Q: The target is a DUF7079 family protein from Pseudomonas: MMKSKNSPDGQLDKAPLWIALSDMFVDSETNYACIARVARNYPLPDVEFALFERVAPVCIGNMFSPVPPIWGGFHEKQLVADIEAYSRQRSRQGVLGRMGSFLFGRFIRLYCFHMWVDLRKAINAPGN

The starting minibinder is: MLRELYEELRRRFEEAGEREAARALERMYRFATSPPASEEERERQEEFREFMLEYLIEALRILA

Computed backbone of the complex, before any changes:
Amino acid sequence: MMKSKNSPDGQLDKAPLWIALSDMFVDSETNYACIARVARNYPLPDVEFALFERVAPVCIGNMFSPVPPIWGGFHEKQLVADIEAYSRQRSRQGVLGRMGSFLFGRFIRLYCFHMWVDLRKAINAPGN
Amino acid sequence: MLRELYEELRRRFEEAGEREAARALERMYRFATSPPASEEERERQEEFREFMLEYLIEALRILA
């Protein structure tokens, strides 16, 4: 069982989940069993929210970027900071921004659905 | 028709200062209009293009 460095109810509880999920967006084959070991510590709705509403919006650009792809893993502190900044930006959106986020959210779900299916399989697999 | 609708909505986002929405829209447009890397990507692209067209029409109607 993984031991938290912060209180059990603190923000660090979600950072391990975000870091694990970000491995889906690295330019190398995804190890869903490793991600699932972390994700099992969280309710499934929280994992789904984190993937689609936090990690994918921040990390999906690595899949389309002409800059060198990240293949050794995202820098953990920068990733967490980027996700927190994204969350604050979302909370400040006006009506037009929310319209844009709706379309982007649908794009993310269409593009990443296969990843979510594979993750759920790994979470539910016995002995993983 | 997709291009014209995309350009109009992007312009509206930019004029409103919604930089992130405009950037996201551009990425999605490039996905919808670029040659696909695989047959699997082509199928996702076609599905998204249909959704994007319907979305753009409705969004611009609301903003009219």
């Amino acid at each position: 069982m993984m031991k938290s460095k912060n209180s059990p109810d603190g923000q660090l509880d979600k950072a391990p989940l975000w870091i694990a999920l970000s491995d889906m967006f690295v330019d190398s084959e995804t190890n869903y069993a490793c991600i699932a070991r972390v994700a099992r510590n969280y309710p499934l709705p929280d994992v789904e929210f984190a993937l689609f509403e936090r990690v994918a919006p921040v990390c999906i650009g690595n899949m389309f970027s002409p800059v060198p792809p990240i293949w050794g893993g995202f820098h953990e502190k920068q990733l967490v900071a980027d996700i927190e900044a994204y969350s604050r930006q979302r909370s400040r959106q006006g009506v037009l921004g929310r319209m844009g986020s709706f379309l982007f959210g649908r794009f993310i779900r269409l593009y990443c659905f296969h990843m979510w299916v594979d993750l759920r399989k790994a979470i539910n697999a016995p002995g993983n | 028709m997709l291009r014209e609708l995309y350009e109009e909505l992007r312009r509206r986002f930019e004029e409103a200062g919604e930089r992130e929405a405009a950037r996201a829209l551009e990425r999605m447009y490039r996905f919808a209009t670029s040659p696909p890397a695989s047959e699997e990507e082509r199928e996702r692209q076609e599905e998204f293009r249909e959704f994007m067209l319907e979305y753009l029409i409705e969004a611009l109607r609301i903003l009219a």

A: All structures and binding outcomes here are computed predictions, not measurements.

Q: Binder E20 touches target Q89, while binder Y55 meets target F102 and L103 and hydrogen-bonds to M99's backbone. With only E20R+Y55F changed, would binding stay the same?

A: No, it is predicted to decrease. No reliable pose emerges, so contacts cannot explain why.

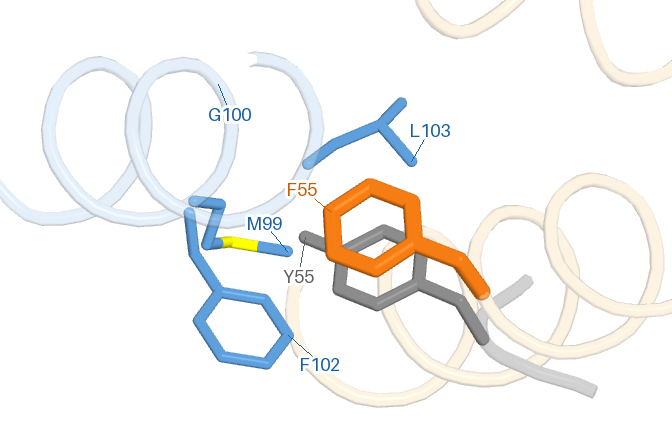
Y55F beside target M99, F102 and L103, with the old side chain gray, the new orange and target residues blue. Each close-up shows one of several predicted models, with close polar atoms joined by dashes; the discussion ignores those that don't recur across predictions.

Q: Does binding survive E20R+F31Y+Y55F, which also replaces the ring against target F107 and Y111?

A: No, predicted binding weakens greatly, again without a dependable pose. The start remains the working design.

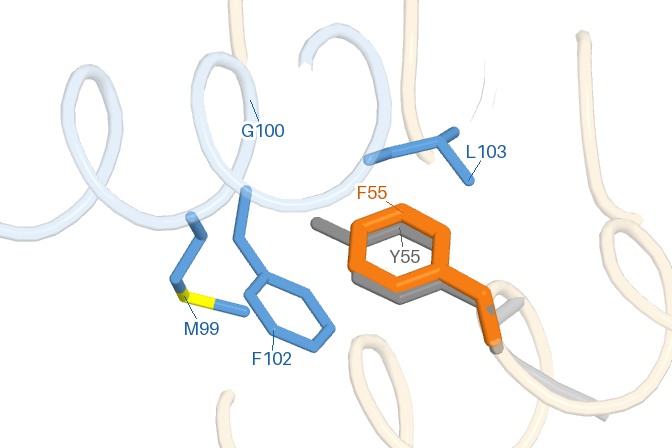
Y55F laid onto the earlier design's pose, near target M99, F102 and L103.

Q: Binder F13 touches target L96 and G100; binder E18 touches target L96 and G97, hydrogen-bonding to the latter's backbone. Is F13L+E18L likely to hurt?

A: Yes, a large loss is predicted. The pose is uncertain, but losing the ring or the polar side chain could matter.

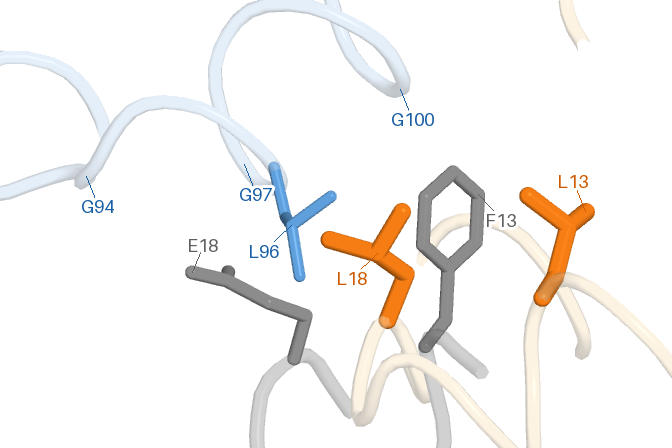
F13L+E18L near target L96, G97 and G100.

Q: How would you characterise F13W+Y55F, changing the rings at target L96 and L103, respectively?

A: Unfavourable: modelled binding suffers, with no trustworthy pose to suggest a cause.

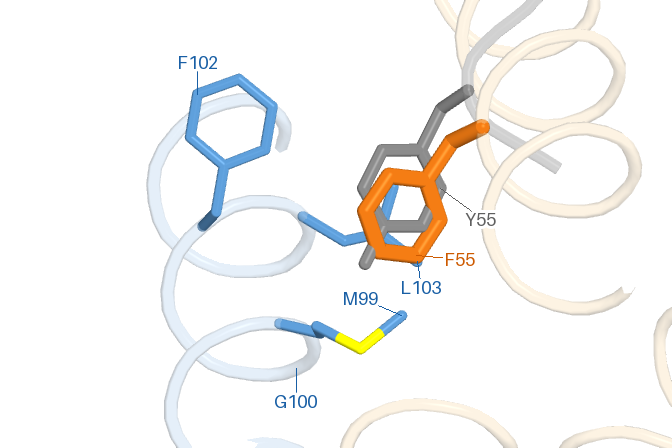
Y55F with target M99, F102 and L103.

Q: Binder R27 has no steady partner, while E20 meets target Q89 and binder F31 meets target F107 and Y111. Does E20R+R27F+F31Y leave binding intact?

A: Yes, and predicted binding improves greatly, making this the working design. R20 meets target Y86, Y31 keeps the old ring's partners, and F27 reaches target I60, F64 and F107. Covering that hydrophobic patch plausibly helps, though no replacement is isolated.

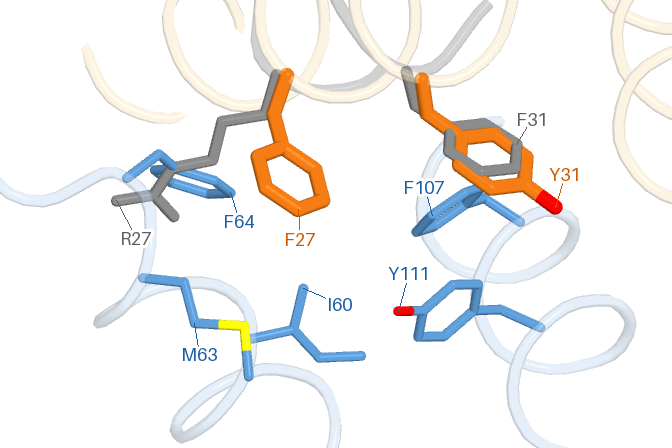
R27F+F31Y among target I60, F64, F107 and Y111.

Q: Binder L25 grazes target L103, and binder F48 rests against target L103, F107 and L110. Should we expect improvement from L25F+F48S?

A: No, expect a steep decline. The pose is unresolved, but small, polar serine probably cannot replace the ring's hydrophobic surface.

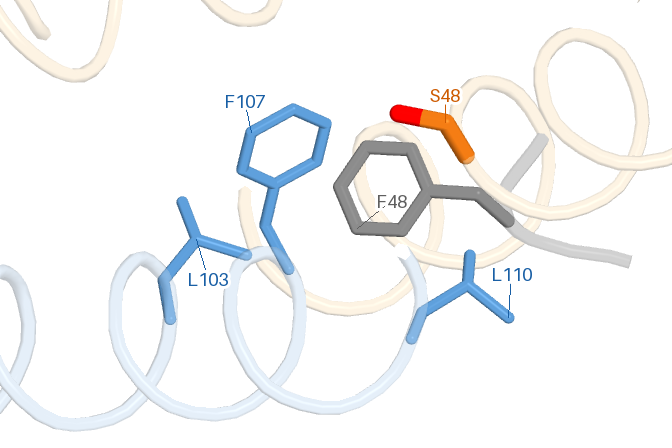
F48S beside target L103, F107 and L110.

Q: Binder E18 now only brushes target L96 and G97; binder Y55 hydrogen-bonds to target M99. With E18D+Y55F, would binding remain the same?

A: No, it is predicted to increase, and both replacements carry forward. D18 grazes target Q89, F55 retains target M99, F102 and L103, and binder I62 gains target M99. The hydrogen bond seems dispensable here, although earlier designs containing Y55F fare worse.

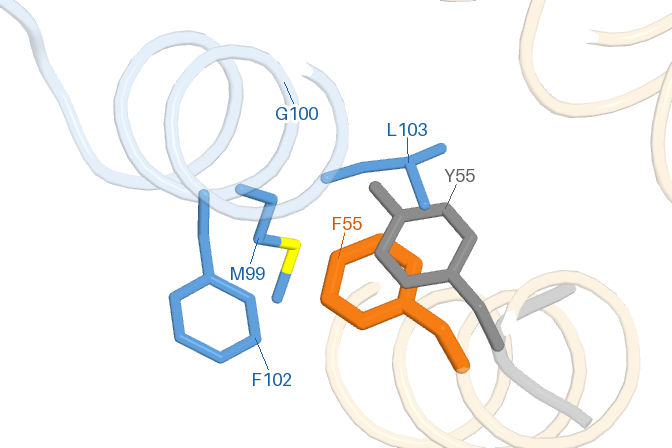
Y55F against target M99, F102 and L103.

Q: Binder L25 skims target L103, and binder F51 contacts target F102, L103 and R106. Does binding survive L25R+F51M intact?

A: No, it weakens sharply in the prediction, leaving no credible pose. Placing a charge near hydrophobic residues or removing the ring may be responsible.

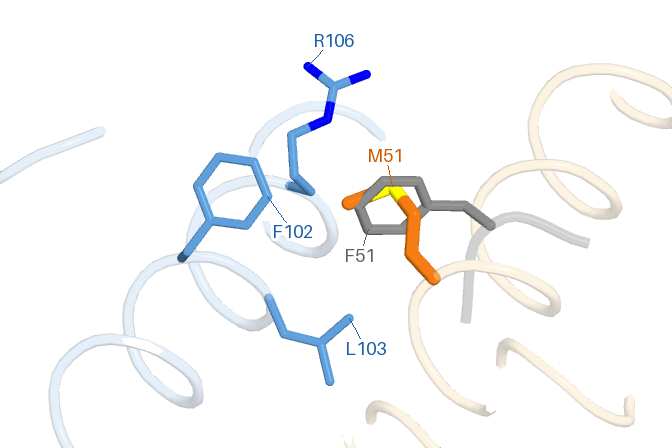
F51M near target F102, L103 and R106.

Q: Is F51W+M52L likely to hurt, changing that same ring and a methionine that brushes target L103?

A: Yes, predicted binding falls steeply. Both positions keep their partners, but binder Y31, E47 and F48 lose target Y111, L110 and L103, respectively. Bulkier tryptophan may shift the interface.

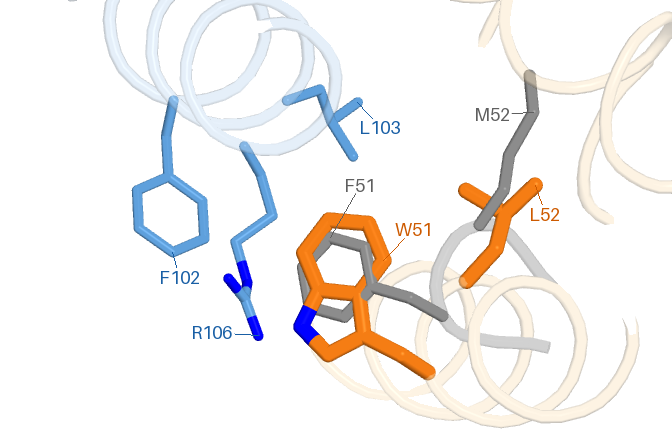
F51W+M52L beside target F102, L103 and R106.

Q: Binder A21 lacks a steady contact, and E47 touches target L110. Characterise the effect of A21N+E47Y.

A: Favourable: modelled binding improves, and both join the working design. N21 hydrogen-bonds to target G97's backbone and touches G100, while Y47 keeps target L110. Asparagine may suit the exposed backbone at these glycines, and tyrosine the nonpolar leucine; either could help.

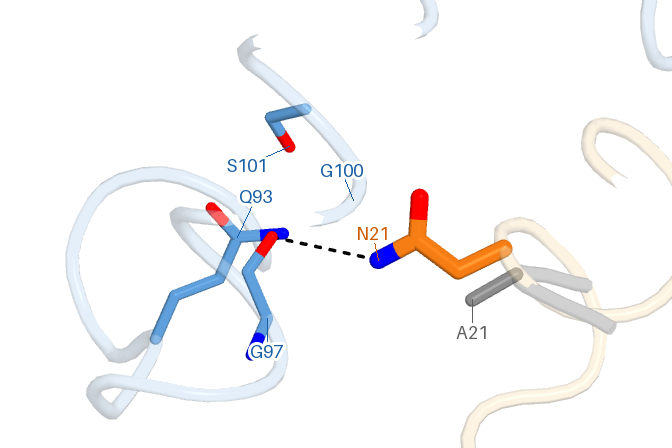
A21N near target G97, G100 and S101.

Q: Binder A24 sits against target F104, and binder L63 against target M99. Does A24I+L63E leave binding intact?

A: No, it badly impairs predicted binding. I24 keeps target F104, E63 only skims target V95 and M99, and binder N21 loses target G100. Crowding by isoleucine or charge at a hydrophobic contact could explain it.

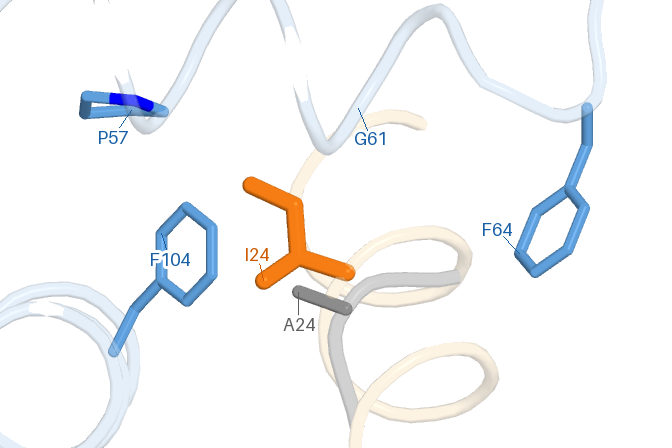
A24I among target P57, G61, F64 and F104.

Q: Binder R20 leans on target Y86, and binder F55 on target M99, F102 and L103. Should R20A+F55I improve things?

A: No, expect a large decline. A20 merely grazes target Q89, and I55 loses target M99. Both smaller side chains probably lack the reach.

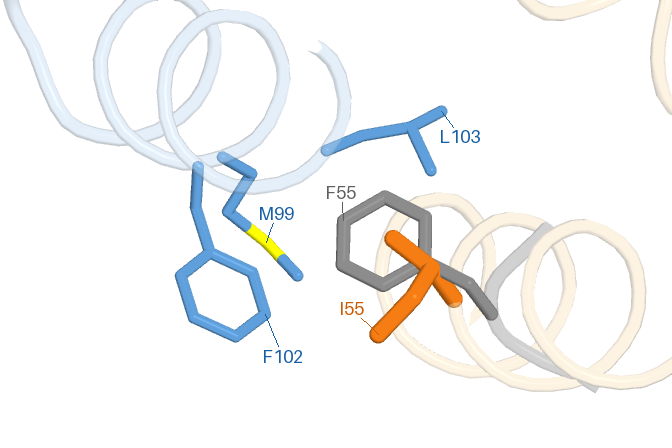
F55I beside target M99, F102 and L103.

Q: Binder R20 touches target Y86, binder M28 spans target L103, F104 and F107, and binder R44 meets target L110. Would binding be unchanged with R20M+M28L+R44L?

A: No, it is predicted to decrease. Those contacts persist and L44 adds target Y111, but binder F48 loses target L110. The contacts offer no clear explanation.

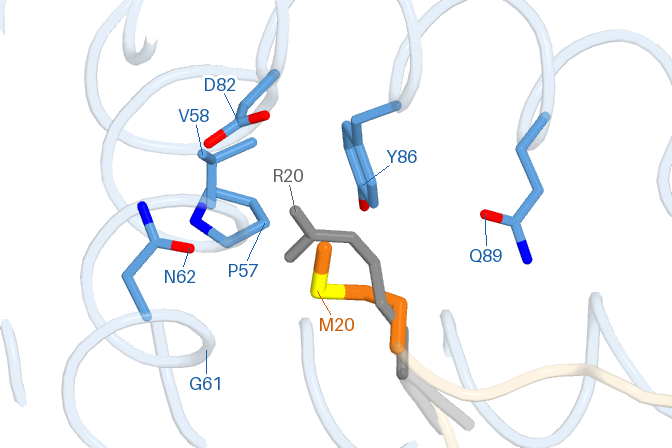
R20M near target V58, N62, Y86 and Q89.

Q: Binder N21 bonds to target G97, binder R44 touches target L110, and binder F51 meets target L103 and R106. Does binding survive N21H+R44K+F51L intact?

A: No, computed binding weakens. H21 hydrogen-bonds to target S101 instead, K44 keeps its partner, and binder R20 gains a bond to target Q89. L51 loses target L103, which may outweigh the new bonds.

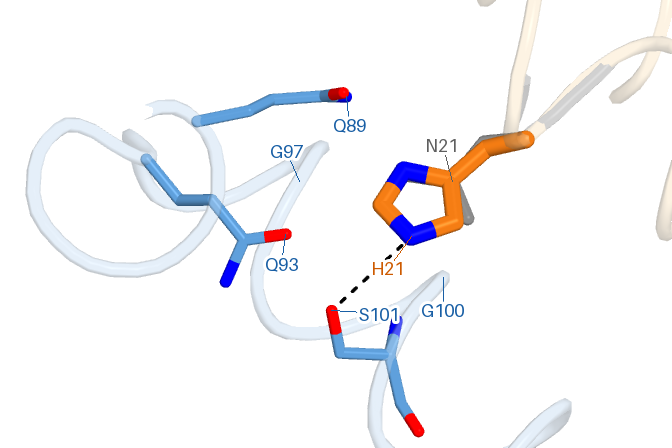
N21H beside target G97, G100 and S101.

Q: Is N21A+F48I likely to hurt, replacing that asparagine at target G97 and the ring on target L103, F107 and L110?

A: Yes, it is predicted to hurt. A21 has no stable contact and I48 loses target L103; either loss could contribute.

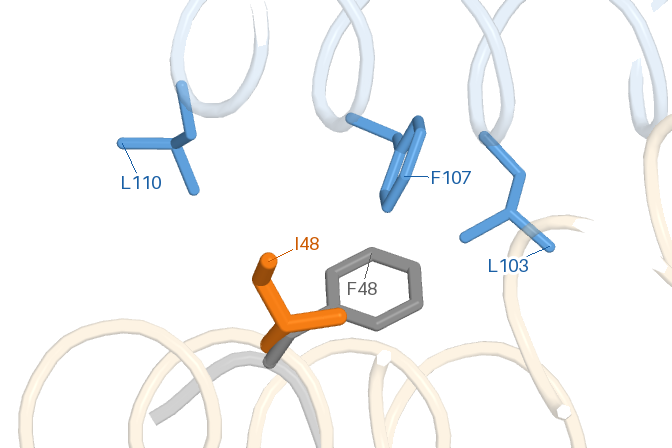
F48I with target L103, F107 and L110.

Q: Binder F27 covers target F64 and F107, beside binder M28 on target L103, F104 and F107. How would you characterise F27R+M28V?

A: Strongly unfavourable in the prediction. R27 only brushes target F64, and V28 loses target L103, suggesting poorer hydrophobic coverage.

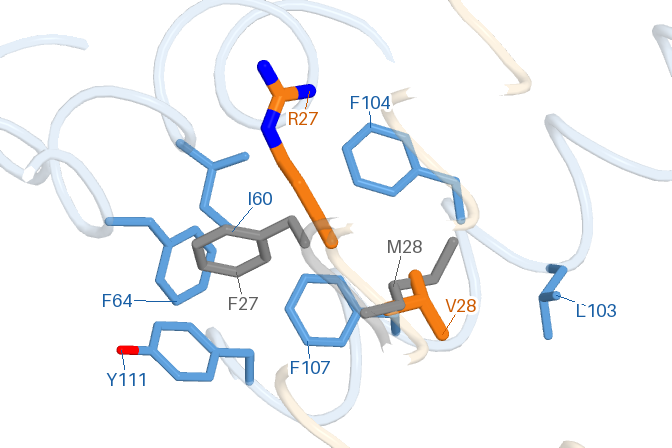
F27R+M28V among target F64, L103, F104 and F107.

Q: Does F27R+I62V leave binding intact, changing that same ring and the isoleucine on target M99?

A: No, modelled binding is heavily impaired. V62 retains its partner, while R27 again just skims target F64. Losing the ring is the likelier cause, though F27R never appears alone.

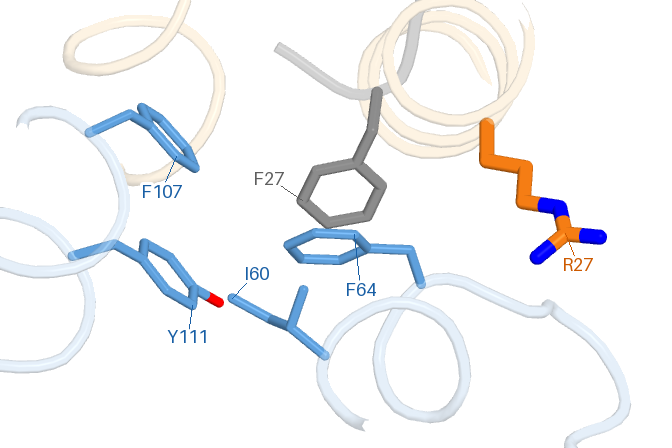
F27R near target I60, F64, F107 and Y111.

Q: Which design comes out best, and what does this target want?

A: The best carries E18D+E20R+A21N+R27F+F31Y+E47Y+Y55F and is predicted to bind far better than the start, with a confidently modelled interface: MLRELYEELRRRFEEAGDRRNARALEFMYRYATSPPASEEERERQEYFREFMLEFLIEALRILA

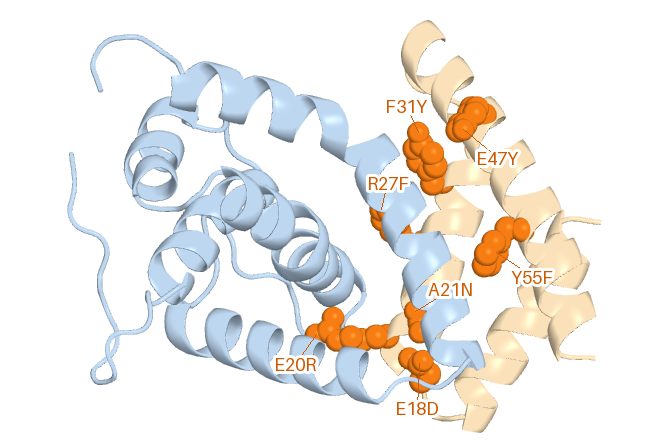
The final complex, with the target pale blue, the binder pale orange and side chains differing from the start as orange spheres.

A: The predictions favour broad hydrophobic coverage of the target's helices. On the binder's second helix, that means aromatic F27 and Y31 over target F64, F107 and Y111, with small A24 and flexible M28 against target F104. On its third, phenylalanines at 48, 51 and 55 surround target L103, Y47 meets target L110, and aliphatic I62 and L63 cover target M99. Around these, the favoured design places F13 on target L96, long R20 on target Y86, and polar N21 at target G97's backbone.

They disfavour designs with charge at binder positions 25, 27 or 63, extra bulk at 24 or 51, or non-aromatic residues at 13, 48, 51 or 55. Because the replacements come in combinations, each preference remains an inference.